Interviewer: What is the target, and where does the binder sit?

Designer: It is a DUF3293 domain-containing protein from a Xanthomonadales bacterium. The site spans arginine-rich helices and nearby loops, with proline and aromatic side chains among the charges.

Interviewer: The target sequence is: MNAIVRPVASREVELRRAFLGSRYQLQLAGEWLDLSLEESNRALLPWLSGDACWAVIGAVNPGARRYPERLNDRRHAALRARCRREGLVVWPARGMAADGSWVEAAWWLSCPDLRGIDHLACRFGQRAVIWGRGGGPAQLRGYPAFTAELDAK

The starting design, a 90-residue minibinder, is: DLDELKGLSDFTKFQALKVLYYELKDEYEDNGGKATKKQIKKVDKIYKEFKKLYKKVFEDNENEDFDEDGLYQLKKNYKNIKKLRKAMKK

Co-folded model of the target and the binder:
């Protein structure tokens, strides 16, 4: 059993810190480029249509919980397949620890708006994505779908 | 494959079942909303596993693994797989 005994809010703070302390990379033309959370990402502009939204979306380790590697590989492929069905072009991406202790495969893609990004993230049980608009800085977007919102129906 | 779910935590099993559900739904829609015998067999297997999780969590009160959002998603996806199964069997 991998049950969490801590309050949801405490785990949420820890997850946010982990996400914001991580590195995110996109592979363009065979090279890994860092996506900045604090500064502009102007290198993306040739690959974007206007002010399109873009995101690094993963399918692995849903709920930010460790998942068997074999099943993560299937989830990674399934996310790409879903993107292709929606007519979205994807590029290899990854999230990684600042010290290099772990790497998680992901996909970089662009959408006209955040709805497409949100749909994909929720379909694959992700707690957050890294996203941006145009050449702007990367931002964290969380998907707690949280307890308070569920109760407020 | 459902045999791969053996030994997984309830939350991990739920997330695997959710992807299998979406893949099956996509296949069903690609076939013009007409279920093959293989698809019907698969939806029955997925439904059975969702039902076991639903009963364990909500009827037996054995929730060790889901937060409030996870509970909402389990309930929602259990309804979704029931709808898909019903549609395939018409």
């Amino acid at each position: 059993m991998n049950a969490i005994v801590r309050p949801v809010a405490s785990r949420e703070v820890e997850l946010r810190r982990a996400f914001l302390g991580s590195r995110y990379q996109l592979q363009l033309a065979g090279e890994w480029l860092d996506l900045s959370l604090e500064e502009s990402n102007r290198a993306l502009l040739p690959w974007l249509s206007g002010d399109a939204c873009w995101a690094v979306i993963g399918a692995v380790n849903p709920g930010a919980r460790r998942y068997p590697e074999r099943l993560n590989d299937r989830r990674h492929a399934a996310l790409r397949a879903r993107c292709r069905r929606e007519g979205l072009v994807v590029w290899p991406a990854r999230g990684m620890a600042a010290d290099g202790s772990w790497v998680e495969a992901a996909w970089w893609l662009s959408c006209p708006d955040l709805r497409g990004i949100d749909h994909l993230a929720c379909r694959f049980g992700q707690r957050a994505v890294i996203w941006g608009r145009g050449g702007g800085p990367a931002q964290l977007r969380g998907y707690p779908a949280f307890t308070a919102e569920l109760d407020a129906k | 494959d459902l045999d791969e779910l053996k030994g997984l935590s309830d939350f991990t099993k739920f997330q695997a079942l959710k992807v299998l559900y979406y893949e099956l739904k996509d296949e069903y829609e690609d076939n013009g909303g007409k279920a093959t015998k293989k698809q019907i067999k698969k939806v029955d297997k997925i439904y059975k596993e969702f039902k076991k999780l639903y009963k364990k969590v909500f009827e037996d009160n054995e929730n060790e693994d889901f937060d409030e959002d996870g509970l909402y998603q389990l309930k929602k996806n259990y309804k979704n797989i029931k709808k898909l199964r019903k549609a395939m069997k018409k």

What kind of evidence do we have?

Designer: All structures and binding effects here are computed, and none is measured.

Interviewer: The starting design is the current lead. How would you characterise tryptophan in place of its Asp65?

Designer: Unfavourable: predicted binding suffers. This loop aspartate forms a salt bridge and a backbone hydrogen bond with the target's Arg65. Tryptophan cannot supply the charge, which may explain why the mutant has no reliable placement. Asp65 stays.

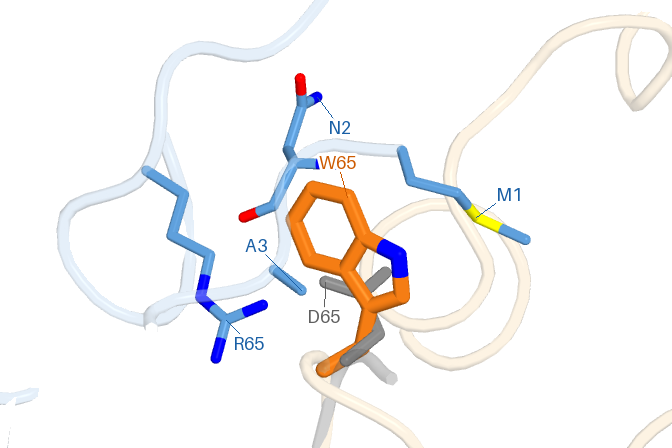
Tryptophan in place of Asp65, overlaid on the earlier pose near target Met1, Asn2, Ala3 and Arg65, with the old side chain gray, the new one orange and target residues blue. Each close-up shows one of several predicted models, with close polar atoms joined by dashes; some don't hold up in repeat predictions, and the text doesn't count them.

Interviewer: Is glutamate in place of Thr12 tolerated without loss of affinity?

Designer: Yes, and predicted affinity even improves greatly. In helix 1, glutamate keeps threonine's packing and backbone hydrogen bond with target Tyr67, while binder Leu8 gains contact with target Leu71. An added negative charge plausibly suits so basic a site. This mutant becomes the current lead.

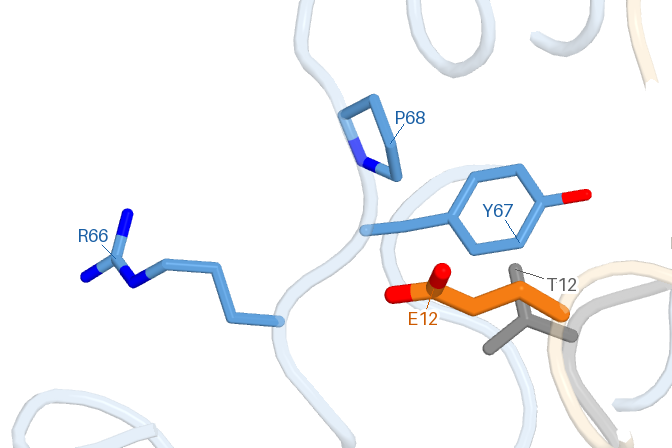
Glutamate in place of Thr12, beside target Arg66, Tyr67 and Pro68.

Interviewer: What is the effect of glutamate in place of Asp1?

Designer: Negative, by prediction. The loop aspartate only grazes target Arg74, and glutamate finds no lasting partner, although binder Asp69 gains a hydrogen bond to the backbone of target Ala145. These contacts do not explain the decline. Asp1 stays.

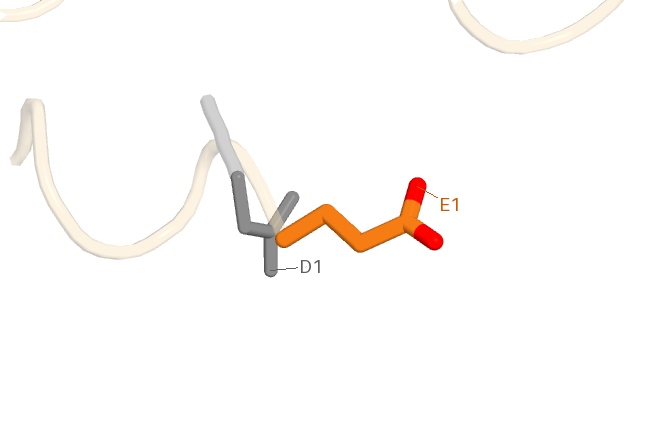
Glutamate in place of Asp1, with no target residue near enough to draw.

Interviewer: Would asparagine in place of Asp67 make binding weaker or stronger?

Designer: Much weaker is the prediction. This loop aspartate pairs with target Arg127. Asparagine is similar in shape but neutral, and the mutant's position becomes uncertain, suggesting that the charge matters. The current lead stands.

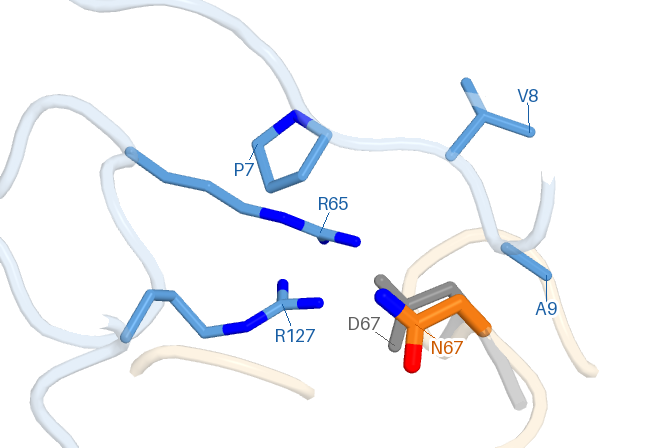
Asparagine in place of Asp67, overlaid on the earlier pose near target Pro7, Val8, Ala9, Arg65 and Arg127.

Interviewer: Does lysine in place of Glu23 give a stronger binder than the current lead?

Designer: No, it is predicted to be far weaker. Glu23, in helix 1, only brushes target Arg74, Ala78 and Arg123, yet the mutant has no convincing docked arrangement. A positive charge near those arginines probably brings repulsion. Glu23 stays.

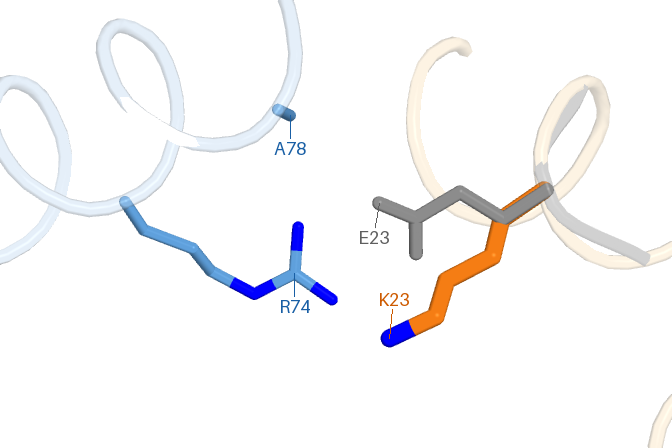
Lysine in place of Glu23, overlaid on the earlier pose near target Arg74 and Ala78.

Interviewer: How would you characterise tryptophan in place of Tyr22 together with isoleucine in place of Asp69?

Designer: Very unfavourable: computed binding suffers badly. Tyr22 in helix 1 rests against target Arg123, while Asp69 in helix 3 lightly touches target Arg127 and Pro144. The mutant cannot be placed with confidence. The larger ring, the lost charge or both could be responsible, and neither mutation is kept.

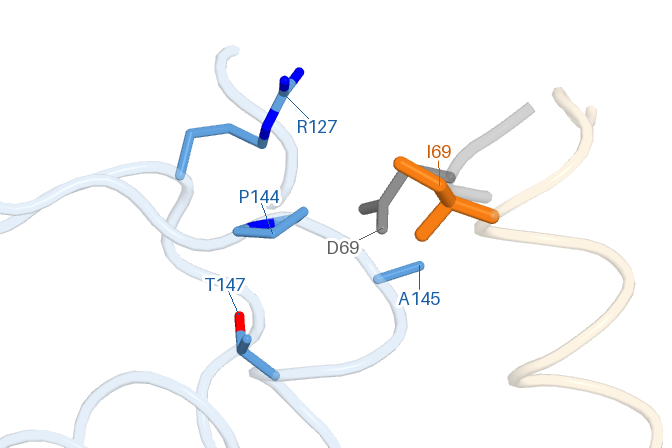
Isoleucine in place of Asp69, near target Arg127, Pro144, Ala145 and Thr147.

Interviewer: Is valine in place of Glu68 tolerated?

Designer: No, some predicted affinity is lost. Neither side chain holds a steady contact with the target from this helix 3 position, so contacts give no explanation. Valine removes a negative charge and is less comfortable in helices, either of which might contribute. Glu68 stays.

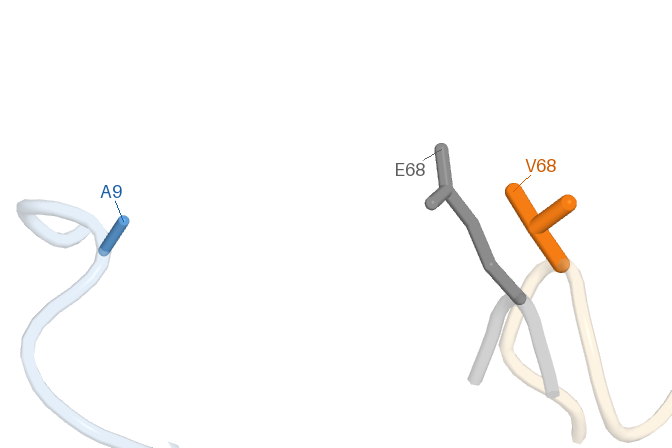
Valine in place of Glu68, near target Ala9.

Interviewer: Briefly, what is the effect of serine in place of Glu12 plus tyrosine in place of Gln15?

Designer: Strongly negative for predicted binding. Glu12 lies against target Tyr67, and Gln15, also in helix 1, meets target Pro62 and makes a backbone hydrogen bond with target Arg75. No dependable pose emerges for the mutant. Serine gives up charge and reach while tyrosine adds bulk, but their effects cannot be separated. Both are dropped.

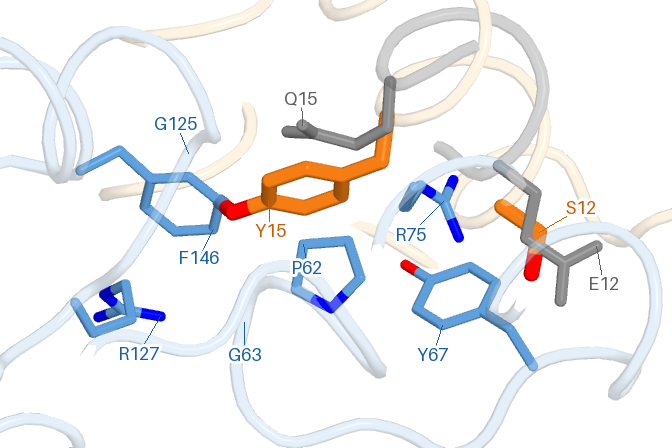
Tyrosine in place of Gln15 and serine in place of Glu12, with target residues including Pro62, Tyr67 and Arg75.

Interviewer: Would leucine in place of Phe11 bind more weakly than the current lead, or more strongly?

Designer: Far more weakly, as modelled. The helix 1 phenylalanine lies across target Pro62, Gly63 and Arg65. Leucine is also hydrophobic, but it may lack the reach or flat surface to cover that loop, and the mutant's placement is unresolved. The current lead stands.

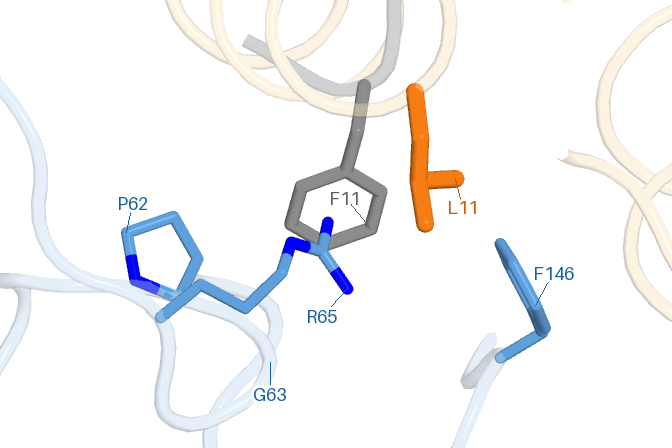
Leucine in place of Phe11, near target Pro62, Gly63, Arg65 and Phe146.

Interviewer: Is the mutant with asparagine in place of Asp30 a stronger binder?

Designer: No, it is expected to be much weaker. Asp30, in helix 1, forms a salt bridge with target Arg85. A neutral amide cannot preserve that charge pairing, a likely reason the mutant has no well-defined fit. Asp30 stays.

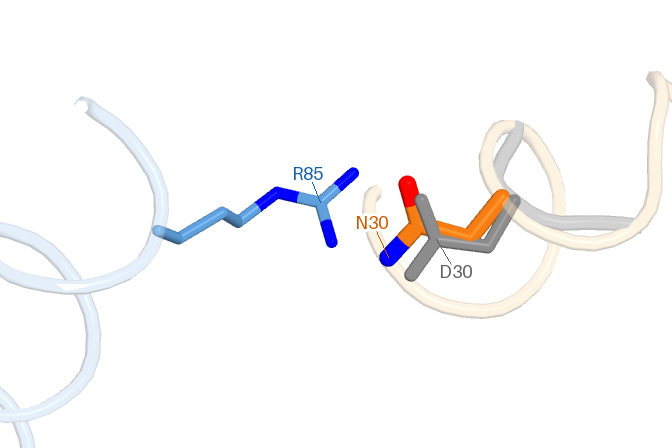
Asparagine in place of Asp30, overlaid on the earlier pose beside target Arg85.

Interviewer: How would you characterise aspartate in place of Val19 together with aspartate in place of Glu27?

Designer: Very favourable: predicted binding improves greatly. Both positions are in helix 1. Val19 touches target Phe124, whereas Asp19 lies against target Arg75 and forms a salt bridge with it. Position 27 has no steady partner before or after. The binder shifts, its Glu4 leaving target Leu71 and its Gln15 losing the backbone hydrogen bond with target Arg75. The new salt bridge is a plausible contributor, but neither mutation is tested alone. Both enter the current lead.

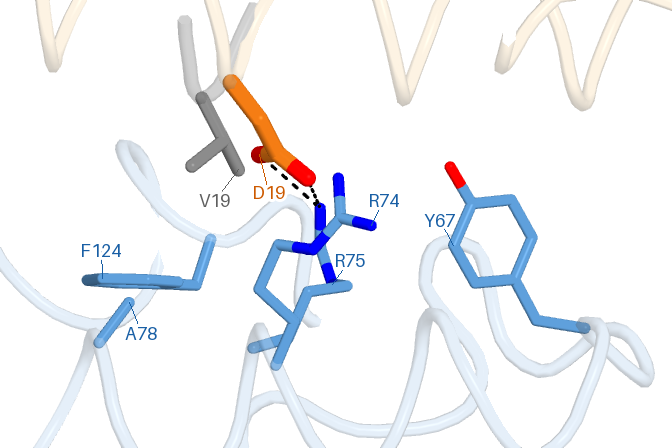
Aspartate in place of Val19, among target Tyr67, Arg74, Arg75, Ala78 and Phe124.

Interviewer: Is tyrosine in place of Lys25 tolerated without loss of affinity?

Designer: No, computed affinity falls sharply. Neither residue at this helix 1 position keeps in contact with the target, so the interface leaves the loss unexplained. Lys25 stays.

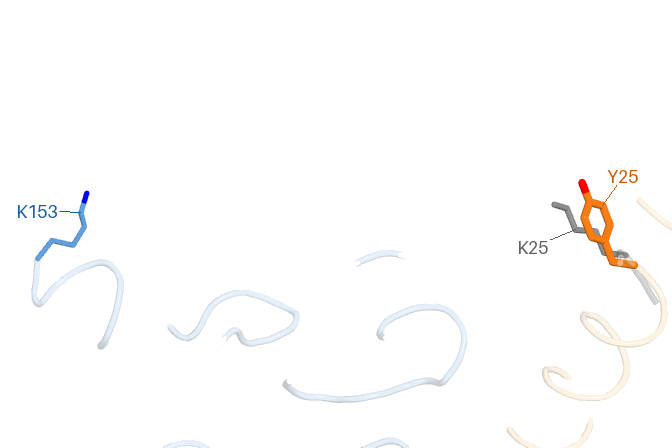
Tyrosine in place of Lys25, near target Lys153.

Interviewer: What does arginine in place of Phe11 do to binding?

Designer: Positive, according to the prediction. Where phenylalanine covers target Pro62, Gly63 and Arg65, arginine lies along target Arg65 and Tyr67, hydrogen bonding to that tyrosine and to the backbone of target Arg66. Its reach and polar tip, both missing in leucine, seem to outweigh the like charge of nearby Arg65.

The pose also moves. Binder Glu4 gains a backbone hydrogen bond with target Arg70, binder Glu12 meets target Pro68, and binder Glu23 pairs with target Arg74. Backbone hydrogen bonds are lost from binder Glu12 and Ala16 to target Tyr67, and from binder Lys18 to target Cys122. The gain may reflect this whole rearrangement. The mutant becomes the current lead.

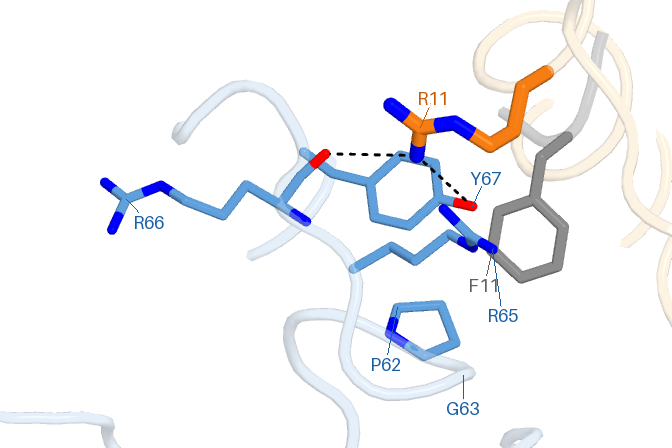
Arginine in place of Phe11, beside target Pro62, Gly63, Arg65, Arg66 and Tyr67.

Interviewer: Would tryptophan in place of Gln15, with glutamine in place of Lys76, make binding weaker or stronger?

Designer: Probably neither; the predictions are roughly equal. Tryptophan keeps Gln15's contacts with target Pro62 and Tyr67, and trades target Arg75 for Gly125. Position 76, in helix 3, has no lasting target contact either way. A shift restores the hydrogen bonds of binder Glu12, Ala16 and Lys18, but binder Arg11 lets go of target Tyr67, and binder Glu4 loses its bond to target Arg70. Gains and losses appear to cancel, and the current lead stands.

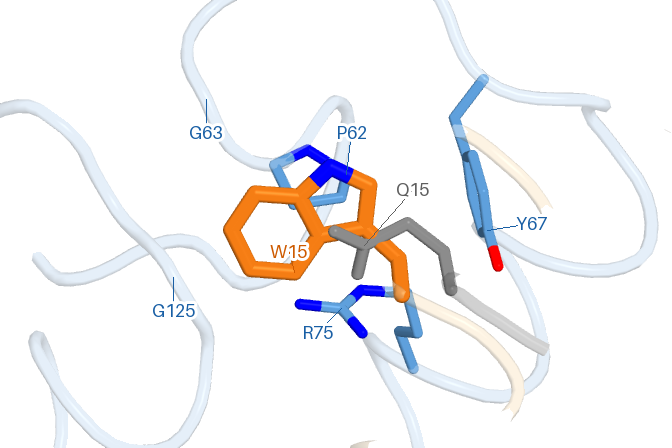
Tryptophan in place of Gln15, near target Pro62, Gly63, Tyr67, Arg75 and Gly125.

Interviewer: Does tryptophan in place of Gln15, with valine in place of Gln73, give a stronger binder?

Designer: No, predicted binding is about equivalent. Tryptophan again leaves target Arg75, touching target Pro62, Tyr67, Gly125 and Phe146. In helix 3, Val73 also reaches that phenylalanine, where Gln73 has no steady partner. The hydrogen bonds of binder Glu12, Ala16 and Lys18 return, but binder Arg11 loses target Tyr67, and binder Asp67 loses the salt bridge it makes with target Arg65 in the current lead. This looks like another even exchange, and neither mutation is kept.

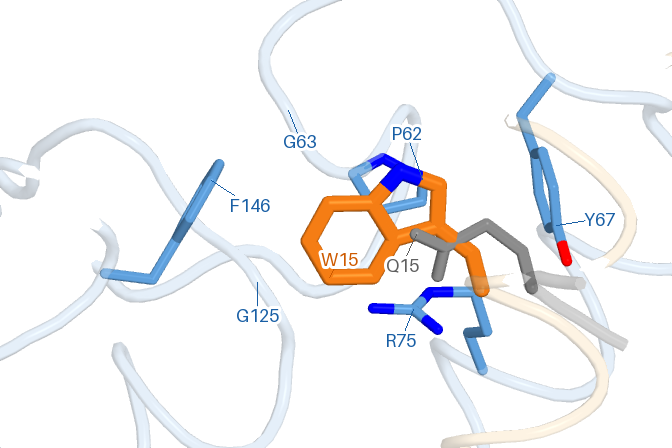
Tryptophan in place of Gln15, near target Pro62, Gly63, Tyr67, Arg75, Gly125 and Phe146.

Interviewer: Which design is best overall?

Designer: The one with arginine in place of Phe11, glutamate in place of Thr12, and aspartate in place of both Val19 and Glu27. It is predicted to bind far better than the start, with a confidently modelled interface.

Its sequence is: DLDELKGLSDREKFQALKDLYYELKDDYEDNGGKATKKQIKKVDKIYKEFKKLYKKVFEDNENEDFDEDGLYQLKKNYKNIKKLRKAMKK

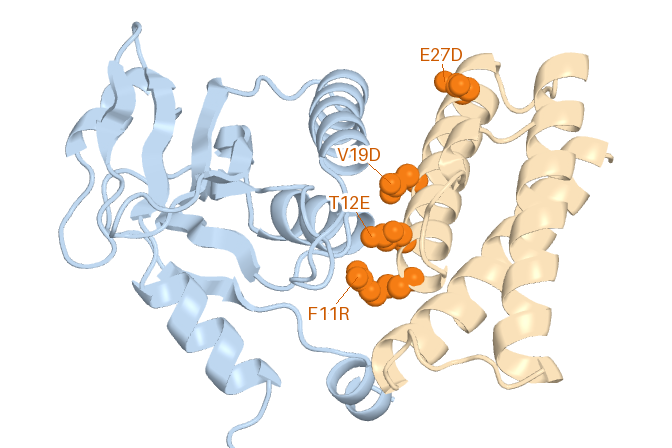
The whole final complex, with the target pale blue, the binder pale orange and side chains that differ from the start as orange spheres.

Interviewer: So what does this target want from a binder?

Designer: The predictions favour an acidic face on helix 1, matched to the target's arginines. Binder Asp19 pairs with target Arg75, and binder Glu23 with target Arg74. Binder Asp26 engages target Arg82, Arg85 and Arg123, while binder Asp27 and Asp30 also reach that Arg85. From the binder's loops, Glu4 and Asp67 pair with target Arg74 and Arg65, respectively.

Packing completes the interface. Binder position 11 seems to need a long side chain with a flat end, with arginine preferred to phenylalanine and leucine far behind. Binder Arg11, Glu12 and Gln15 gather around target Tyr67. Binder Leu8 meets target Leu71, binder Tyr22 rests on target Arg123, and binder Glu68, Asp69 and Tyr72 cover the patch formed by target Ala145 and Phe146.

The predictions argue against removing the binder's negative charge at positions 30, 65, 67 or 68, or reversing it at 23. Even a look-alike amide is very costly at 30 and 67. Extra aromatic bulk offers no shortcut either, since no mutant introducing tryptophan or tyrosine improves predicted binding.